# Substitutions in a minibinder against a putative acetyltransferase

The target is a putative ribosomal-protein-alanine acetyltransferase from Maricaulaceae.

Target sequence: MSLPEIFEAGPEAADLYAALHAQCFPDPWSEADFARLLASSGVQGLIARAQDDPQGLSLIRSVAGECELLTIGVLPAARRTGVGAFLLAQSEIAARRAGSKRLFLEVSERNAPAGGLYEREGYRQIGLRKGYYRDGAAARVLARDLV

Starting binder, the initial working design: MLDRDEALEKVEKIFEAKKKEFAEQGKDADELERAYEEVKNEIKKSDEEDVEFVMYDFMKLLHELLQ

Structure prediction before any mutation:
Amino acid sequence: MSLPEIFEAGPEAADLYAALHAQCFPDPWSEADFARLLASSGVQGLIARAQDDPQGLSLIRSVAGECELLTIGVLPAARRTGVGAFLLAQSEIAARRAGSKRLFLEVSERNAPAGGLYEREGYRQIGLRKGYYRDGAAARVLARDLV
Amino acid sequence: MLDRDEALEKVEKIFEAKKKEFAEQGKDADELERAYEEVKNEIKKSDEEDVEFVMYDFMKLLHELLQ
């Protein structure tokens, strides 16, 4: 199985980000949300694709040597193929190139697949936000040193 | 892992750099200064294991102030 191509796309591709996000999440962000985020200082978006078939997306936000993973999604057909781990690794590389020393993220305590991925990739829990999600689940706050 | 001393040093350097940027832009730095004092106090009184969580919250607030 070949790894996907990763490319960076800005606010001009907001419709693509929104379309992919809607295939990954039940409450997707809008095209306008992506346009606003991608135009914001420190925000970088990545697209994973095989040939011309998009497989996933991520957004990171860097400020003052620290980075947050705002979203990461892999289309259903590409799940369990290593694309998620590859996209996360490429997001970490992008964060390091932007000068960040750590990558932070929030993940629902009920999202075992994502939690397992992050733990395997060396993320450690640094906190918890109780009652964060609409279903009442806590958000686990995780971090990884990039340097 | 970011320890308390490293965190205090980092927030001070960030504050000084951003205060200078605000001055160059003619922006009022009162909210920036209040955020700096609050995060500094939180780092000083938090357990060592919670320092990175405090820094993460500071990072999110800083992003809002730089908008």

All structures, and all judgements of whether binding rises, falls or holds, are computed rather than measured.

## L2K/E52R

Binder L2, in the N-terminal loop, rests against target R102. E52, in helix 3, forms a salt bridge with target R124, touches I126 and lies near the like-charged D145. How would you characterise the effect of L2K/E52R on binding?

Prediction: Very unfavourable. No reliable pose emerges. Both substitutions put positive charge beside target arginines, so repulsion is plausible, but their effects cannot be separated.

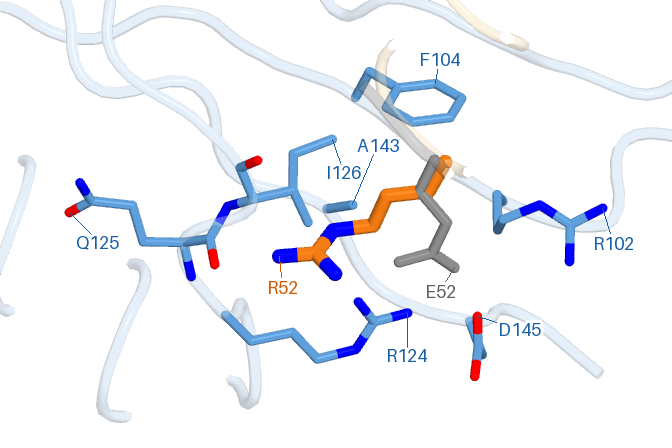
E52R overlaid on the earlier pose near target R124, I126 and D145, with the old side chain gray, the new one orange and target residues blue. In every panel, a dashed line is a polar contact in that particular model; a bond that most other predictions lack is treated as absent in the text.

## Y56E

Binder Y56, in helix 3, hydrogen-bonds to target E68 and E106 and contacts F104 and V141. Is Y56E a stronger or weaker binder than the working design?

Prediction: Much weaker. Its placement is uncertain. Glutamate probably suffers both from lacking the ring and from facing acidic neighbours.

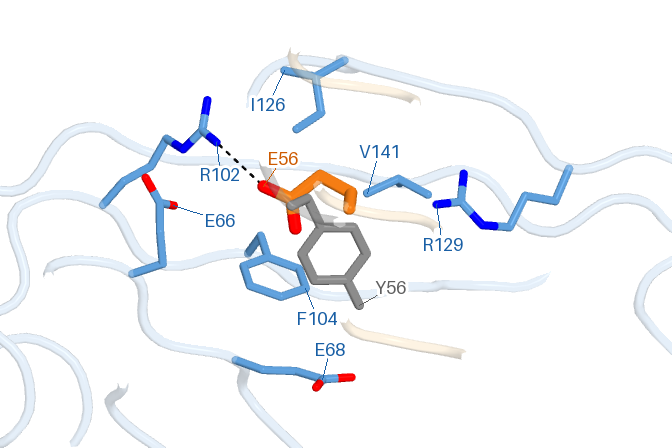
Y56E with target E68, F104 and V141.

## K10W/E49W

Binder K10, in helix 1, forms a salt bridge with target E66 and hydrogen-bonds to the A64 backbone, close to the positive R102. E49, in helix 3, only grazes target I126. Does K10W/E49W gain affinity?

Prediction: No, it loses a great deal. No dependable complex is found. Either tryptophan may be too bulky for its position.

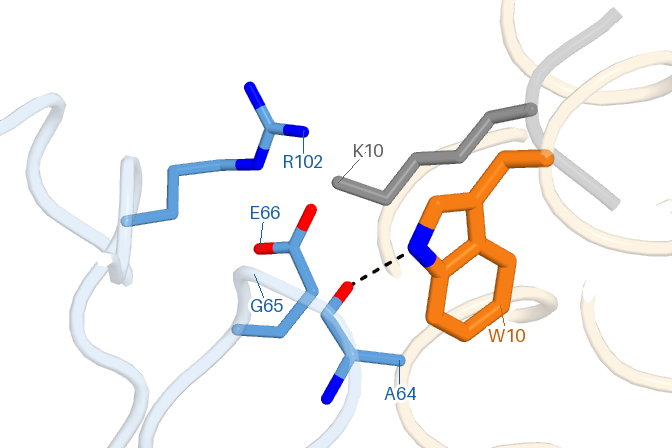
K10W with target A64, E66 and R102.

## H63F

Binder H63, late in helix 3, lies against target R61 and hydrogen-bonds to it. After H63F, does the binder hold the target more or less avidly?

Prediction: Apparently neither. Phenylalanine still meets R61 and also reaches target V43, perhaps offsetting the lost hydrogen bond with nonpolar contact. The working design keeps H63.

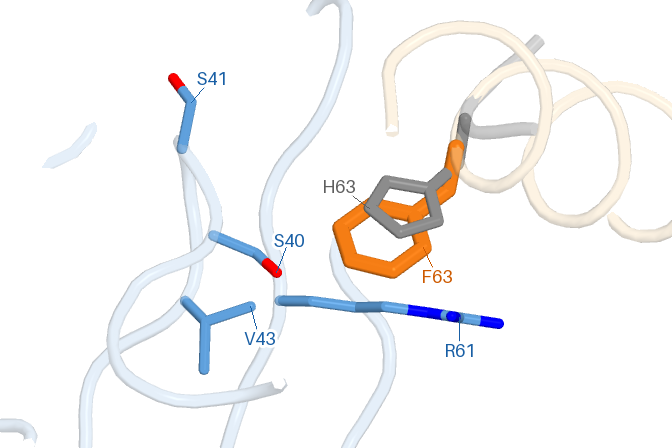
H63F with target V43 and R61.

## Y56H

Binder Y56 lies across target F104 and V141 while bonding to E68 and E106. Does Y56H make it bind better?

Prediction: No, it binds far worse. The mutant has no trustworthy pose. Histidine is aromatic and polar, but probably too short to reach the glutamates as tyrosine does.

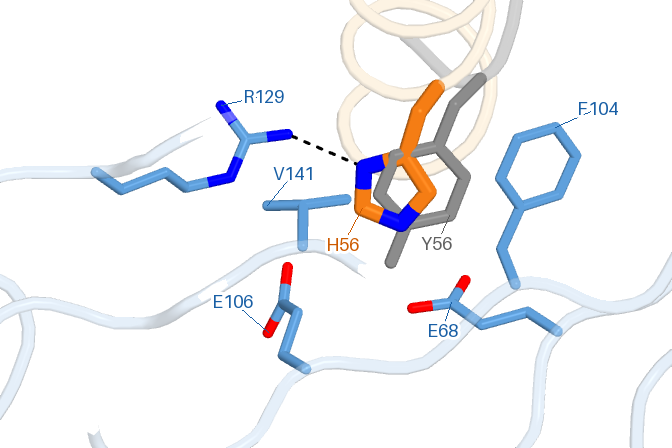
Y56H with target E68, F104 and E106.

## E52V

Binder E52 pairs with target R124 and touches I126, both on strands. What effect does E52V have on binding?

Prediction: Strongly unfavourable. The binder cannot be placed with confidence. Valine might suit I126 and avoids repelling D145, but the lost salt bridge seems to matter more.

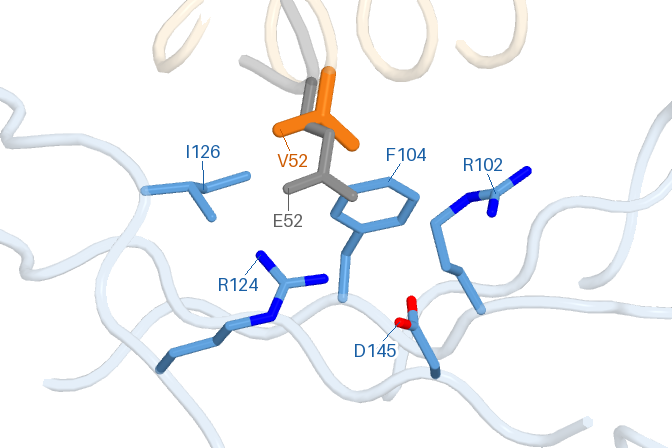
E52V overlaid on the earlier pose, with target R124, I126 and D145.

## E52I

Isoleucine offers more nonpolar surface than valine where binder E52 meets target I126 and R124. Is E52I stronger or weaker than the working design?

Prediction: Far weaker. Again the pose is unresolved, suggesting that extra hydrophobic bulk cannot replace the charge pair.

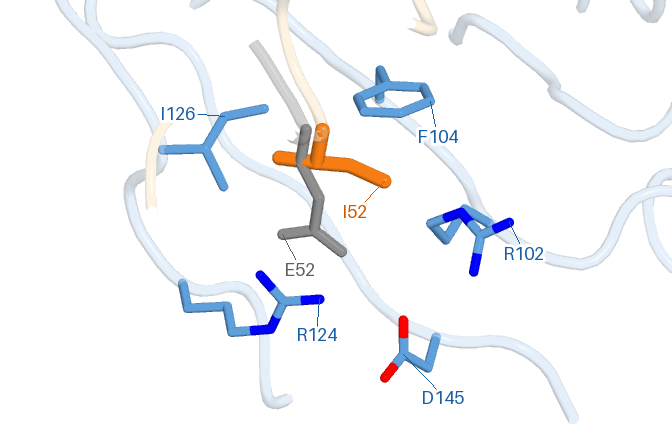
E52I overlaid on the earlier pose, with target R124 and I126.

## E52A/M59V

Binder E52 pairs with target R124, while M59, in helix 3, nestles among target V63, E66, C67, E68 and F104. Is E52A/M59V a gain in affinity?

Prediction: No, affinity drops sharply. No convincing pose results. Valine lacks methionine's reach, but losing E52 could suffice, so the cost of M59V is unknown.

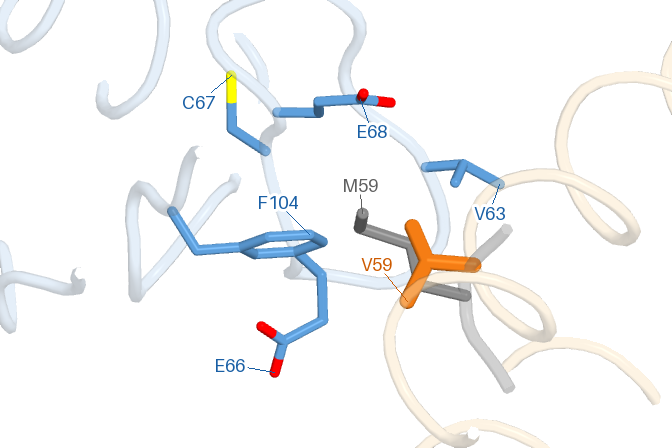
M59V with target V63, E66, E68 and F104.

## Y56K

Binder Y56 bonds to the acidic target residues E68 and E106, beside F104. After Y56K, is binding more or less avid?

Prediction: Much less avid, it seems. The mutant finds no reliable position. Lysine could in principle pair with the glutamates, so complementary charge appears insufficient without the ring.

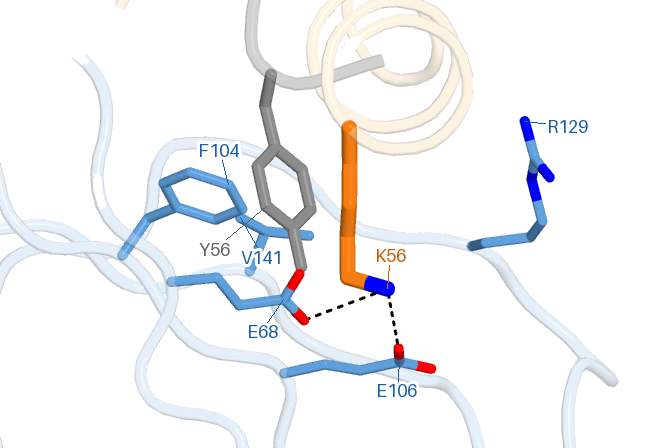
Y56K with target E68, F104 and E106.

## L2A

Binder L2 leans on target R102 from the N-terminal loop. Does L2A improve binding?

Prediction: No, binding is much worse. Alanine makes no lasting contact, and binder M1 loses its hold on target R124 and D145, although E52 gains a salt bridge to R102. A larger side chain may be needed to anchor the loop.

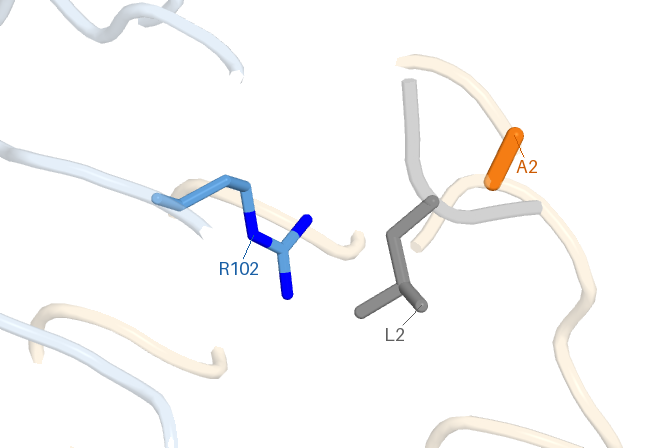
L2A with target R102.

## Y56A

Binder Y56 offers its ring to target F104 and V141 and its hydroxyl to E68 and E106. How would you characterise the effect of Y56A?

Prediction: Highly unfavourable. No credible complex is obtained. A methyl group probably leaves a gap and the glutamates without their partner.

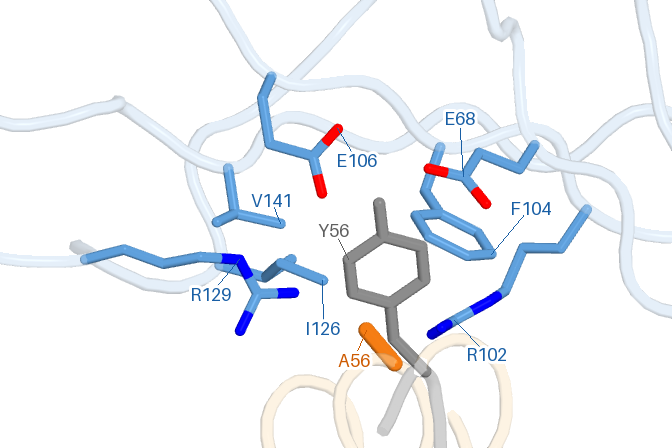
Y56A with target E68, F104, E106 and V141.

## E52K

Binder E52 sits near both the positive R124 and the negative D145 of the target. Is E52K stronger or weaker than the working design?

Prediction: Much weaker. Its pose is undetermined. Any attraction to D145 seems outweighed by replacing the R124 salt bridge with repulsion.

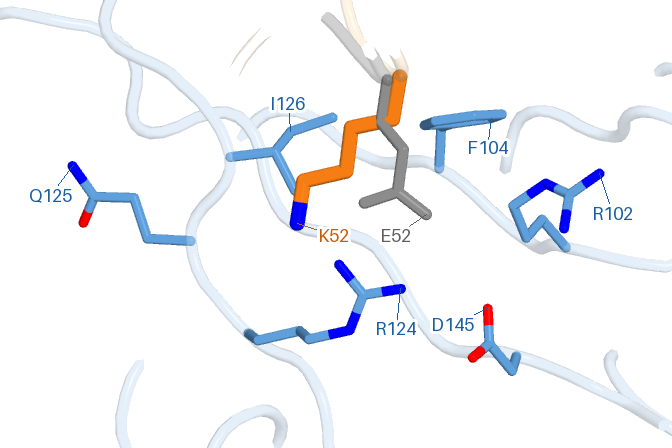
E52K overlaid on the earlier pose, with target R124 and D145.

## K10F/L62Q

Binder K10 makes polar contacts with target A64 and E66, and L62, in helix 3, touches target V63. Does K10F/L62Q gain affinity?

Prediction: No, affinity falls steeply. F10 meets target V63, A64 and E66, but Q62 makes no persistent contact and the binder shifts. Binder I14 leaves A64, and Y56 loses its bond to E68. The bulky ring or the lost leucine could be responsible.

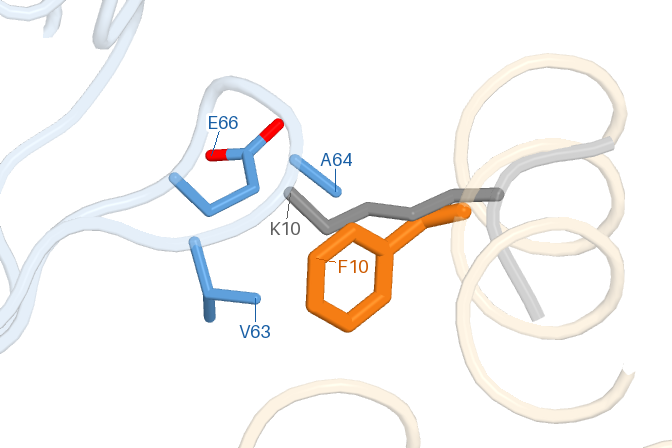
K10F with target V63, A64 and E66, the old binder overlaid on the new pose.

## Y56S/L66Y

Binder Y56 contacts target E68, F104, E106 and V141, whereas L66, at the end of helix 3, just brushes V63. After Y56S/L66Y, is binding more or less avid?

Prediction: Far less avid, apparently. No pose is well supported. Serine keeps a hydroxyl but lacks the ring and reach, which probably suffices; L66Y cannot be judged separately.

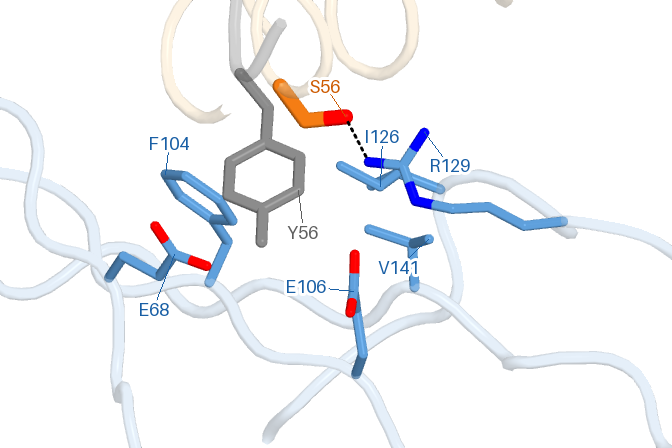
Y56S with target E68, F104 and E106.

## K10I

Binder K10 bonds to target E66 and the A64 backbone, with the like-charged R102 nearby. Does K10I make it bind better?

Prediction: Yes, binding goes up. I10 rests against E66, and binder F53 and M55 gain contacts with target I126 and F104 respectively. Lysine's polar bonds go, as do the binder's M1 contact with R124 and Y56 bond to E68. Removing charge near R102 may help, but the aromatic replacements did that too, so compact shape or their accompanying substitutions may explain the difference. K10I enters the working design.

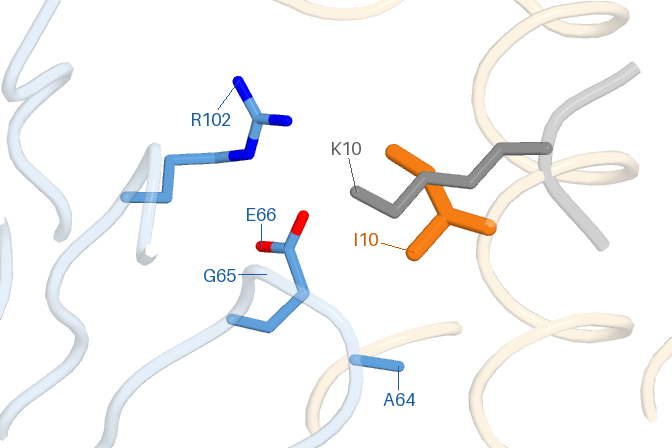
K10I with target A64, E66 and R102.

## I14F/E52L

Binder I14, in helix 1, now only skims target V63, A64 and E66, while E52 still pairs with R124. What effect does I14F/E52L have on binding?

Prediction: Very unfavourable. The complex cannot be modelled reliably. The missing salt bridge is again the likely cause, leaving the effect of I14F open.

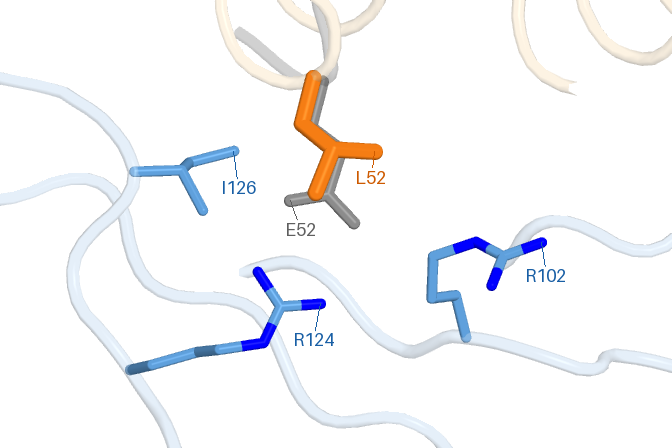
E52L overlaid on the earlier pose, with target R102, R124 and I126.

## L2V/F53I

Binder L2 touches target R102, and F53, in helix 3, covers target I126, G127, R129 and V141. Is L2V/F53I stronger or weaker than the working design?

Prediction: Stronger. V2 retains the R102 contact that alanine lost. I53 keeps I126, G127 and V141 but releases R129, and binder M59 picks up target V63. Smaller branched side chains may let the binder seat more closely, though neither can be credited alone. Both are carried forward.

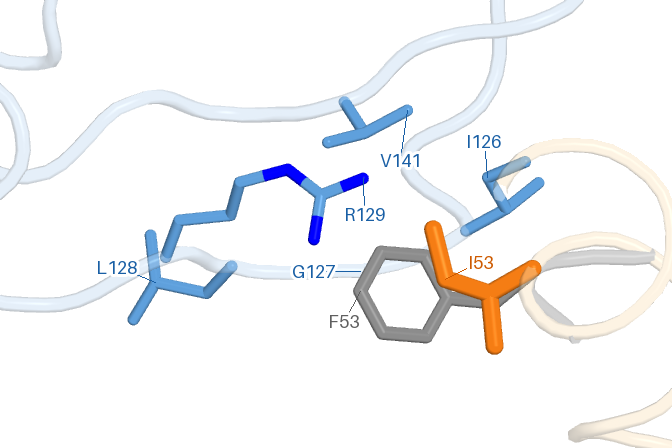
F53I with target I126, G127, R129 and V141.

## Y56H with I10, V2 and I53 in place

In this working design, binder Y56 touches target E68, F104 and V141 and hydrogen-bonds to E106. Is Y56H now a gain-of-affinity substitution?

Prediction: No, it greatly reduces affinity. This time a pose is obtained: H56 touches F104, E106 and V141, but loses E68 and hydrogen-bonds to R129 instead of E106. Binder I14 and K18 gain contacts with target E66 and V63 respectively, while M59 loses V63. Tyrosine's longer reach again seems important.

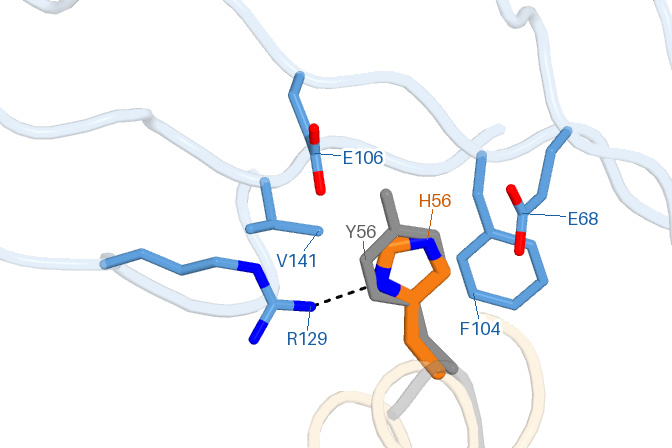
Y56H with target E68, F104, E106 and R129.

## K18E

Binder K18, in helix 1, makes only glancing contact with target V63. After K18E, does the binder hold the target more or less avidly?

Prediction: More avidly, it seems. E18 forms a salt bridge with target R61 and settles against V63, so charge complementarity is the likely reason. Binder H63 loses its hydrogen bond to R61 but gains target L70, I14 moves from V63 to E66, and M59 gains E68. K18E is kept.

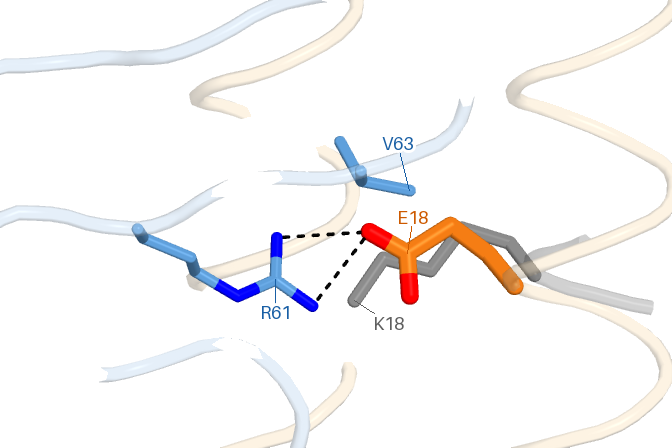
K18E with target R61 and V63.

## What the target wants from a binder

The best design is L2V/K10I/K18E/F53I, with a confidently modelled interface and far better predicted binding than the start.

Final sequence: MVDRDEALEIVEKIFEAEKKEFAEQGKDADELERAYEEVKNEIKKSDEEDVEIVMYDFMKLLHELLQ

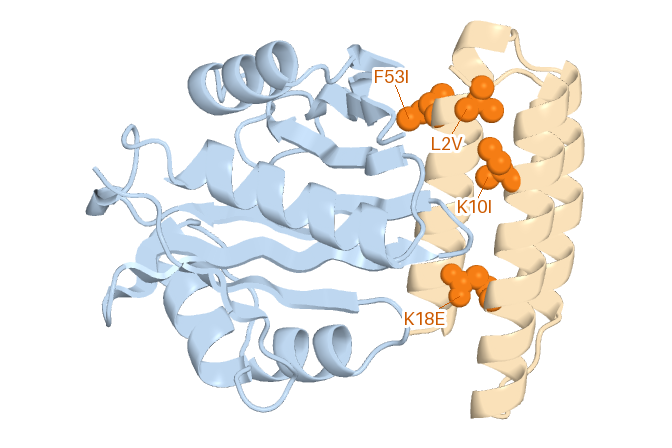
The final complex, with the target pale blue, the binder pale orange and side chains that differ from the start as orange spheres.

The predictions favor a binder whose helix 3 lies across the target's strands, anchored by E52 and Y56. Position 52 calls for an acid facing target R124. Position 56 calls for tyrosine, with its ring against target F104 and V141 and its hydroxyl reaching E68 and E106. A second acid, at binder position 18, complements target R61.

Around these, the predictions favor moderately sized nonpolar side chains: isoleucine at binder position 10 against target E66 and, as a pair, valine at 2 against R102 and isoleucine at 53 against I126 and V141. Position 63 accepts histidine or phenylalanine. Binder M59 fills the space by target V63 and F104, while D57, K60 and Q67 pair with target R129, E106 and R36 respectively, though none was tested alone.

The predictions argue against nonpolar or positive residues at binder position 52, smaller or charged replacements for Y56, and alanine at 2. Large aromatics at 10 also warrant caution, although they were tried only alongside other substitutions.